Interviewer: The target is a Reelin domain-containing protein from Astacidea, possibly one domain of it: MDWVAVWVAGVWAAVVMVGDGEAFSSVSVAVVCDSMQPGHLSLGAQTDPSPYHIHITSKDDYYYVTVFGEKNREFKGFMLQARDSKGQRVGRFIKVQKPGRITDCSSHDGGAVQHKNSDPKTQVTASWVPEDFKGQVQFRATVVESYTTYWVNLLSQPLTV

The starting nanobody, numbered sequentially, is: QVQLVESGGGLVQAGGSLRLSCAASGITSIIGNRGWYRQAPGKERELVAGIILSNGRTYYADSVKGRFTISRDNAKNTVYLQMNSLKPEDTAVYYCAANDKDNLFLQYWGQGTQVTVSS

Here is the predicted structure of the unmutated complex.
Amino acid sequence: MDWVAVWVAGVWAAVVMVGDGEAFSSVSVAVVCDSMQPGHLSLGAQTDPSPYHIHITSKDDYYYVTVFGEKNREFKGFMLQARDSKGQRVGRFIKVQKPGRITDCSSHDGGAVQHKNSDPKTQVTASWVPEDFKGQVQFRATVVESYTTYWVNLLSQPLTV
Amino acid sequence: QVQLVESGGGLVQAGGSLRLSCAASGITSIIGNRGWYRQAPGKERELVAGIILSNGRTYYADSVKGRFTISRDNAKNTVYLQMNSLKPEDTAVYYCAANDKDNLFLQYWGQGTQVTVSS
């Protein structure tokens, strides 16, 4: 929804609002999936080293990806994705522990995992499969400790599938 | 349905003051956070000020610290931005924003209100 507002010094300009001041959500799923930025009213992500990490294990044809905090440090939210060397989301998340939920990213079924709600959590494990993808993948996470405190671009060790 | 409705924008001379209001409905007045963003023509939308509803803590962009004050009235589910010592570079559309209580990647926005500061 576009604002048409023009103010010129010393001249009244008509302000035309589409929708009589009604609120709307301006962040599309595609933008959130690409940026992995939380919808926080903060001044930016933390730049100090993250106390949160990503651990990968495997069993049979599945990869188990855990987002966790050092010494059980709590977090309110997170988003987790698997991306290739070009930054494209790859593979599919198929299960997640109940503090999380699977989120489709536009046309990418199972492309992300995020928190189900903002209750404190100490770790969340999701199951991931590469499907037809072959190559190097790196898991990427955003972890939200509080409304003012979050880390972005947390990376796992690379994994070759 | 969440609605955020801004008011209080307008034309003001440099050094003047304005008070913006953002009335919310469809969202709780005691959990989450609220804030003000602004966007000048050709620039990215930037955070100006925020308030955490559960404890009242506030935070500000460096460019407005000491000049702008965010506050709230929980009974009216309304937040305010008192803007003092306005400068031409404060000219922008000001947007009220609120976080969803549960999905921390979801943010609600108002339609915006124009603030123009003449020299």
């Amino acid at each position: 929804m576009d604002w048409v507002a023009v103010w010129v010094a010393g001249v009244w300009a008509a302000v035309v609002m589409v929708g009589d001041g009604e609120a709307f959500s301006s962040v599309s799923v595609a933008v959130v999936c690409d940026s992995m930025q939380p919808g926080h009213l903060s001044l930016g992500a933390q730049t100090d080293p993250s106390p949160y990490h990503i651990h990968i294990t495997s069993k049979d044809d599945y990869y188990y990806v855990t987002v966790f905090g050092e010494k059980n440090r709590e977090f309110k939210g997170f988003m987790l994705q698997a991306r290739d060397s070009k930054g494209q989301r790859v593979g599919r998340f198929i299960k997640v522990q109940k503090p999380g939920r699977i989120t489709d990213c536009s046309s990418h079924d199972g492309g992300a995992v995020q928190h189900k709600n903002s209750d404190p959590k100490t770790q969340v494990t999701a199951s991931w499969v590469p499907e037809d993808f072959k190559g190097q993948v790196q898991f990427r996470a955003t972890v939200v400790e509080s409304y003012t405190t979050y880390w972005v671009n947390l990376l796992s060790q690379p994994l070759t599938v | 349905q969440v609605q955020l409705v801004e008011s209080g924008g307008g034309l003001v001379q440099a050094g003047g003051s304005l008070r913006l209001s953002c009335a919310a409905s469809g969202i709780t007045s005691i959990i989450g956070n609220r804030g003000w963003y602004r966007q000048a023509p050709g620039k990215e939308r930037e955070l100006v000020a925020g308030i955490i509803l559960s404890n009242g803590r506030t935070y500000y962009a460096d460019s407005v610290k000491g000049r702008f004050t965010i506050s709230r009235d929980n009974a009216k589910n309304t937040v305010y931005l008192q803007m003092n010592s306005l400068k031409p570079e404060d000219t922008a559309v000001y947007y009220c924003a609120a976080n969803d209580k549960d999905n921390l990647f979801l943010q609600y926005w108002g339609q915006g209100t124009q603030v123009t500061v003449s020299s």

Designer: Every structure and outcome here is a computed prediction, not an assay result.

Interviewer: In the binder's CDR3, D102 touches target H115 and N117, and Q107 hydrogen-bonds to target G39. What does D102E/Q107Y do?

Designer: Predicted binding drops sharply, with no reliable pose. Tyrosine may be too bulky beside G39, but either substitution could be responsible.

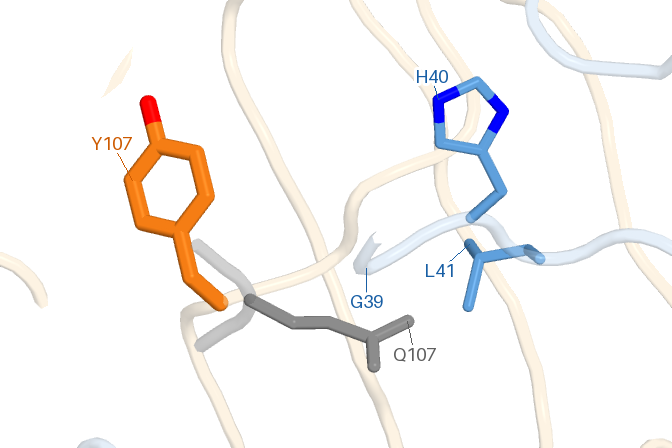
Q107Y laid onto the parent's pose near target G39, H40 and L41, with the old side chain gray, the new orange and the target blue. The close-ups each come from a single predicted structure, whose polar contacts are dashed; the text goes by what most predictions agree on, which may be fewer bonds.

Interviewer: CDR3's N99 hydrogen-bonds to target G39, and K101's backbone to target S118. Does N99I/K101R/D102E favour the complex?

Designer: It is predicted to, and becomes the parent. I99 packs against target G39 and L41, while E102 adds hydrogen bonds to S118 despite the like-charged target D119 nearby. Greasier packing and longer reach may both help, and Q107Y now looks the likelier culprit earlier.

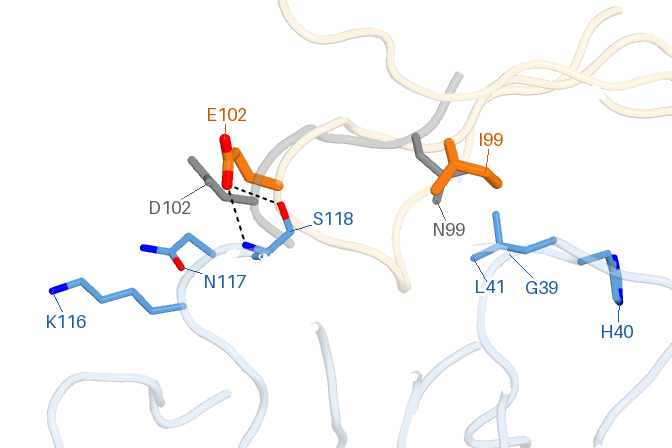
D102E and N99I near target G39, L41, N117 and S118.

Interviewer: N33 in CDR1 touches target Y147; N55 in CDR2 has no lasting contact. What is expected of N33A/N55D?

Designer: Likely a large improvement, so it is carried forward. A33 meets target L41 and Y147, and the binder's I52 and I99 also settle against Y147. A small nonpolar residue plausibly lets these surfaces close up, though D55, still without contact, may contribute.

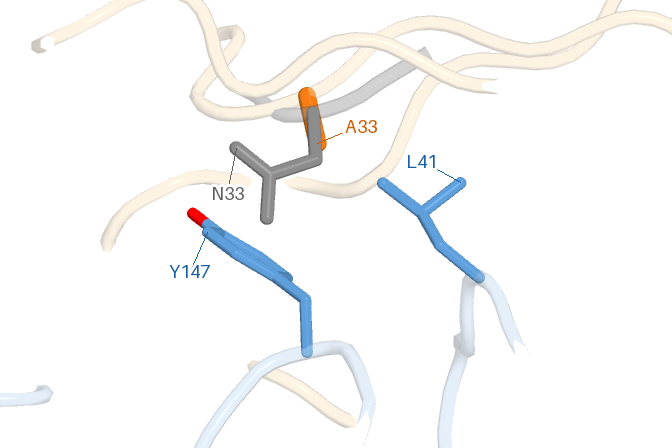
N33A beside target L41 and Y147.

Interviewer: G35 in CDR1 grazes target L41, and Y59 in CDR2 rests on target T148. Does G35D/Y59F outperform the parent?

Designer: No, it is predicted to underperform. F59 adds contact with L41, but D35 puts a charge near that leucine, which may cost more.

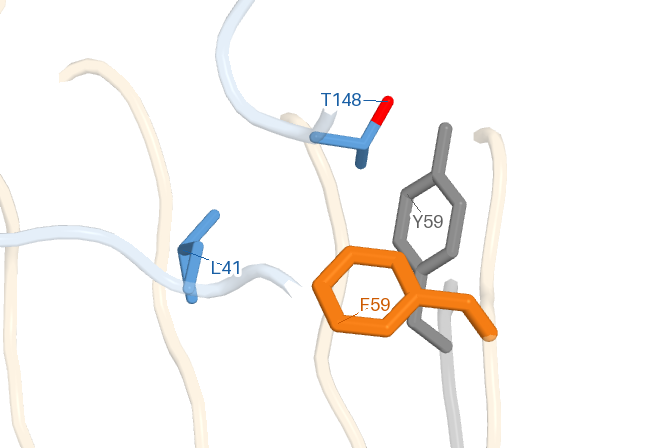
Y59F beside target L41 and T148.

Interviewer: I99 lies against target G39, H40, L41 and Y147. CDR3's L104 nestles among target K76, H115, S118, V144 and Y147. Is I99T/L104S worth it?

Designer: Probably not; predicted binding falls steeply, and no dependable pose emerges. Smaller, polar side chains presumably leave both sites underfilled.

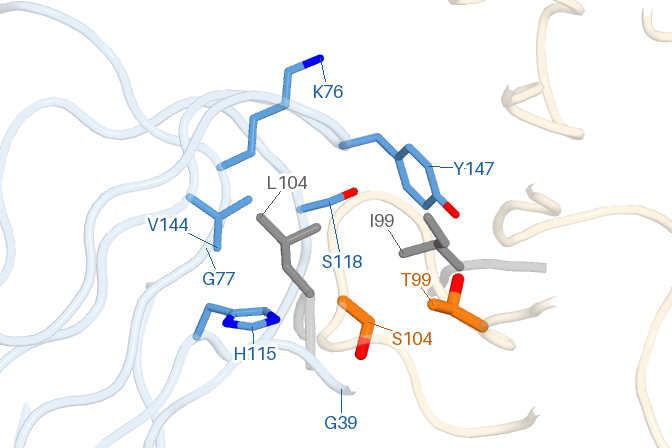
L104S and I99T near target G39, K76, H115, V144 and Y147.

Interviewer: A33 and I99 both touch target L41 and Y147. Summarise the effect of reverting them with A33N/I99N.

Designer: Greatly reduced binding is predicted. Both asparagines only brush Y147, and the binder's L47 and I52 lose their packing on L41 and Y147 respectively. This patch seems to prefer nonpolar partners.

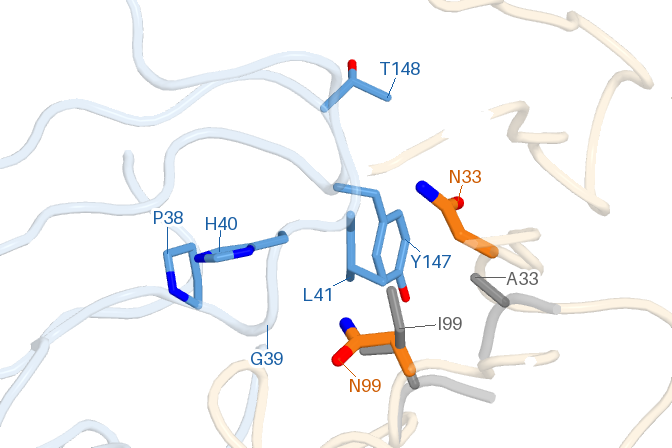
I99N and A33N near target G39, L41 and Y147.

Interviewer: G50 in CDR2 skims target L41, CDR3's N103 hydrogen-bonds to target Q114, and L104 sits by target V144. Does G50Y/N103D/L104Y favour the complex?

Designer: It is strongly disfavoured in the prediction, with no credible pose. Either tyrosine could crowd the interface, and the new charge's role is unclear.

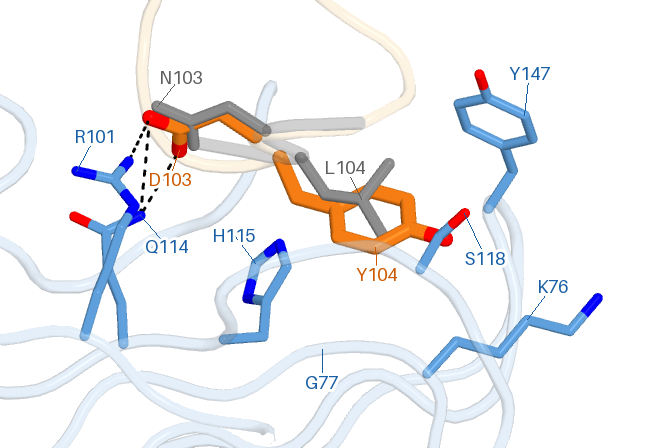
L104Y and N103D near target K76, R101, Q114 and Y147.

Interviewer: Neither I30 in CDR1 nor R57 in CDR2 keeps contact with the target. What is expected of I30S/R57K?

Designer: Likely improved binding, and this becomes the parent. Neither new residue holds a contact either, so the interface doesn't explain the gain.

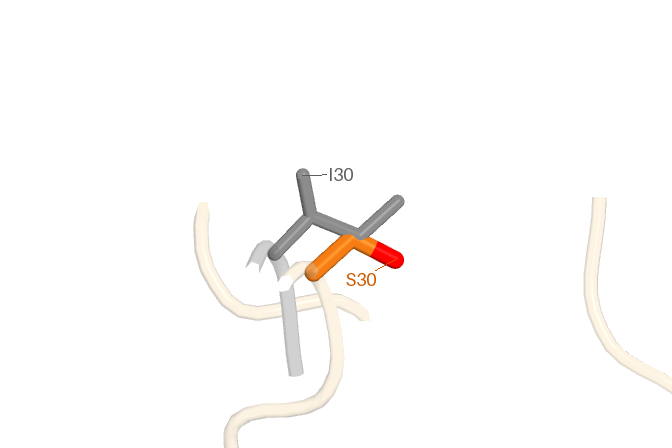
I30S, with no target residue close enough to draw.

Interviewer: In CDR3, N103 bonds to target Q114 and Y108 touches target S26. F105 occupies a pocket of target V32, M36, Q37, P38, F78, M79, H115 and T142. Does N103H/F105S/Y108V beat the parent?

Designer: No, it is predicted to fall far short and finds no convincing pose. Serine probably leaves that largely hydrophobic pocket empty, though the other substitutions may also hurt.

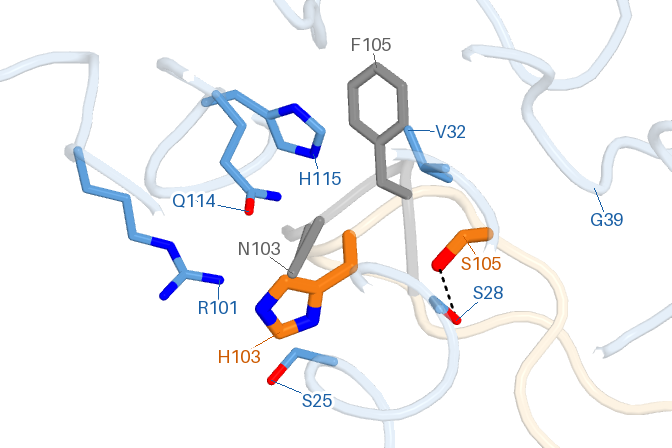
F105S and N103H near target V32, Q114 and H115.

Interviewer: G32 in CDR1 just reaches target Y147, which I99 also touches. Is G32K/I99L worthwhile?

Designer: Probably not; a large loss is predicted. L99 keeps isoleucine's partners and K32 stays marginal, but the pose shifts and the binder's W109 loses its backbone bond to target S25. Isoleucine's shape or glycine's flexibility may matter.

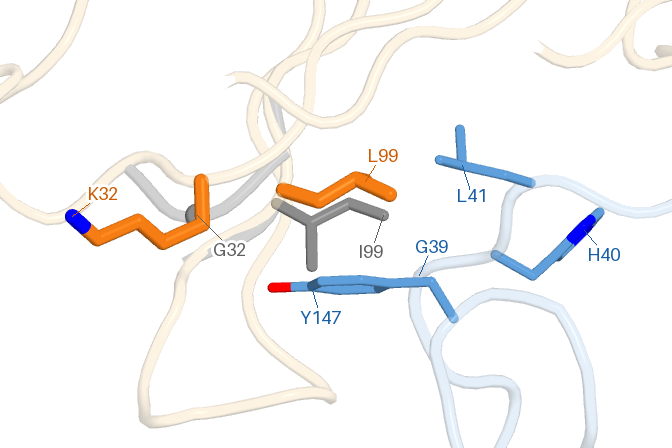
I99L and G32K near target G39, H40, L41 and Y147.

Interviewer: E102 bonds to target H115 and S118, and F105 fills its pocket. What follows from E102D/F105L?

Designer: Much weaker predicted binding. D102 keeps only a backbone bond to S118. L105 touches target Q114 but loses M36, Q37, P38, F78 and T142, and the binder's L104 loses its backbone bond to target G39. Both replacements look too short.

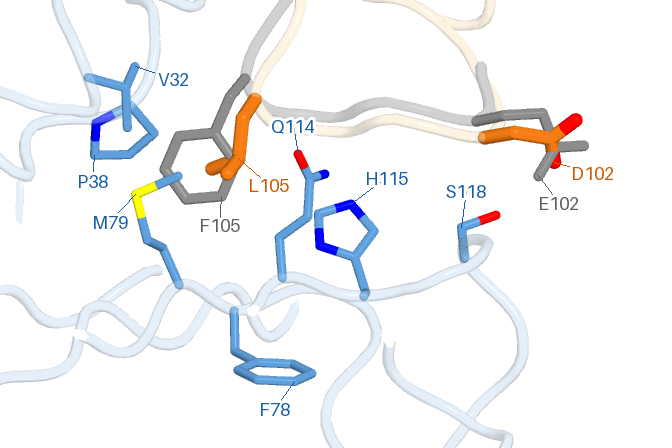
F105L and E102D near target V32, F78, M79 and S118.

Interviewer: L104 packs on target V144 and F105 on target F78, while Q107 pairs backbones with target V27. Is the complex favoured by L104T/F105W/Q107F?

Designer: It is predicted to be heavily disfavoured, without a trustworthy pose. Tryptophan may overfill the pocket, threonine may underfill its site, and an aromatic at binder position 107 is again suspect.

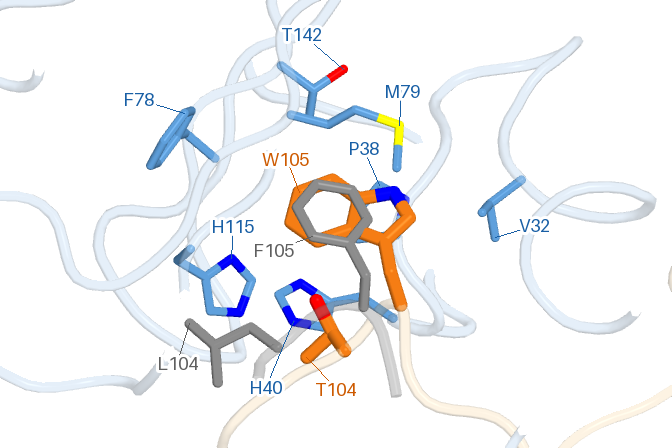
F105W and L104T near target V32, P38, F78 and H115.

Interviewer: Y59 touches target T148, and F105's partners include target F78 and H115. What is expected of Y59L/F105M?

Designer: Likely impaired binding. L59 adds target L41. M105 retains much of the pocket but loses target Q37, F78 and H115, suggesting that a flexible chain only partly replaces the flat ring.

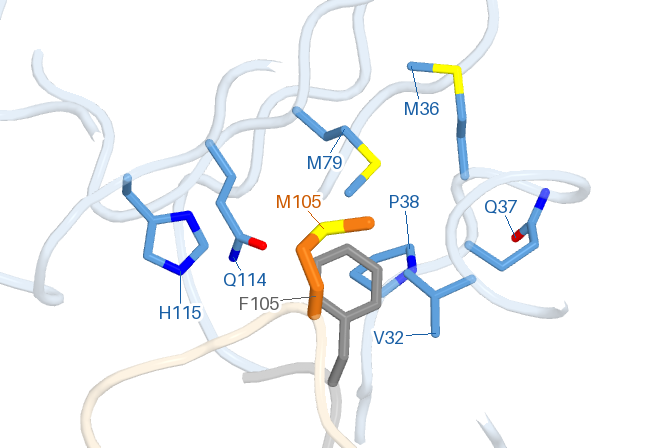
F105M near target V32, M36, P38 and M79.

Interviewer: A33 and I99 cover target L41 and Y147, and R101's backbone bonds to target S118. Does A33E/I99V/R101K outperform the parent?

Designer: No, it is predicted to do far worse. K101 keeps that bond and E33 gains one to L41's backbone, but V99 loses L41 and Y147. Binder residues 107–109 also lose their hold on target S25–V27. Less packing and an added charge probably suit this patch poorly.

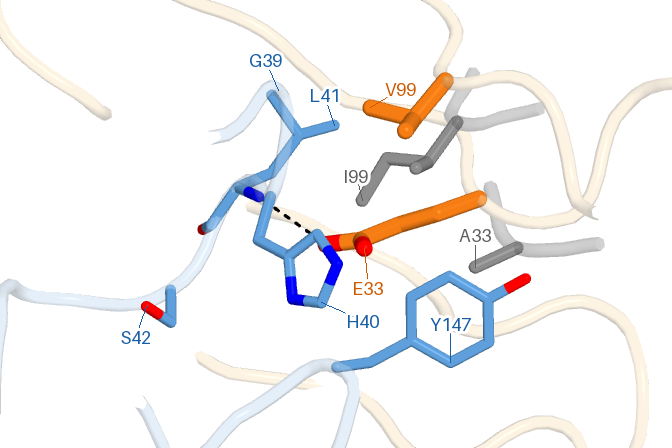
I99V and A33E near target G39, H40, L41 and Y147.

Interviewer: CDR2's I52 rests on target Y147, Y59 on target T148, and Y108 on target S26. Is I52G/Y59W/Y108M worth trying?

Designer: Probably not; predicted binding falls a long way. W59 gains target L41 and Y147, but G52 loses contact and M108 moves to target F24. The binder's N103 and Q107 lose hydrogen bonds as the pose shifts, so gains at CDR2 may come at CDR3's expense.

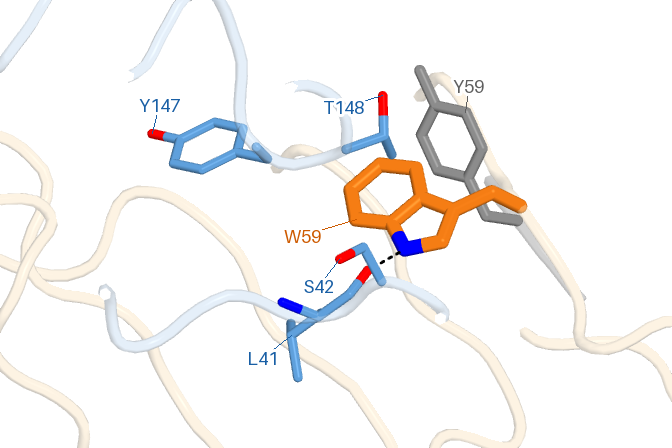
Y59W near target L41, S42, Y147 and T148.

Interviewer: R101 bonds to target S118, and L104 and F105 both pack on target H115. Summarise R101H/L104F/F105L.

Designer: Markedly reduced binding is predicted. H101 keeps the backbone bond, but F104 stops packing on H115, and L105 again misses target F78 and T142. The leucine and phenylalanine do not appear interchangeable.

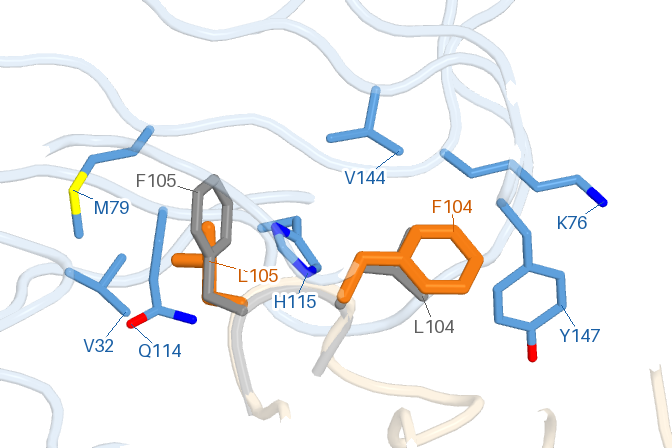
F105L and L104F near target V32, K76, M79, H115 and Y147.

Interviewer: Which design comes out best, and what does this target want?

Designer: The one carrying I30S/N33A/N55D/R57K/N99I/K101R/D102E, predicted to bind far better than the start: QVQLVESGGGLVQAGGSLRLSCAASGITSSIGARGWYRQAPGKERELVAGIILSDGKTYYADSVKGRFTISRDNAKNTVYLQMNSLKPEDTAVYYCAAIDRENLFLQYWGQGTQVTVSS

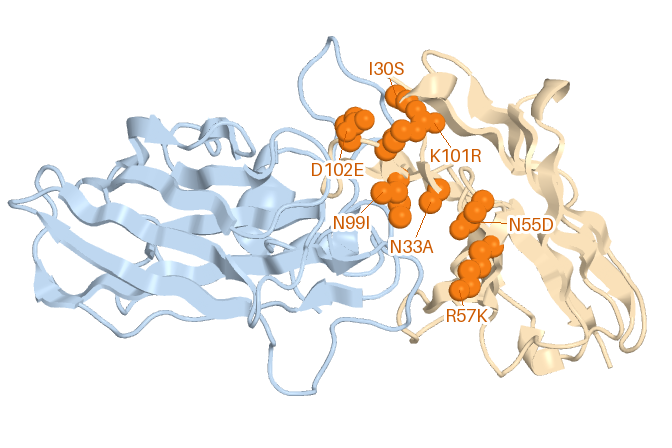
The final complex, target pale blue and binder pale orange, with side chains that differ from the start as orange spheres.

The predictions favour an interface carried by CDR3: phenylalanine at 105 for the pocket around target V32, F78 and M79, and leucine at 104 against target V144 and Y147. Glutamate at 102 reaches target S118, asparagine at 103 bonds to target Q114, and binder residues 107–109 lie along target S25–V27. The target's L41 and Y147 are best covered by nonpolar side chains, with a small alanine at 33 and isoleucines at 52 and 99.

The predictions argue against charged or polar groups on that patch, resizing 104 or 105, and aromatics at 107. Extra contacts from position 59 never come with a gain. Because every mutant combines substitutions, each single-position preference remains an inference.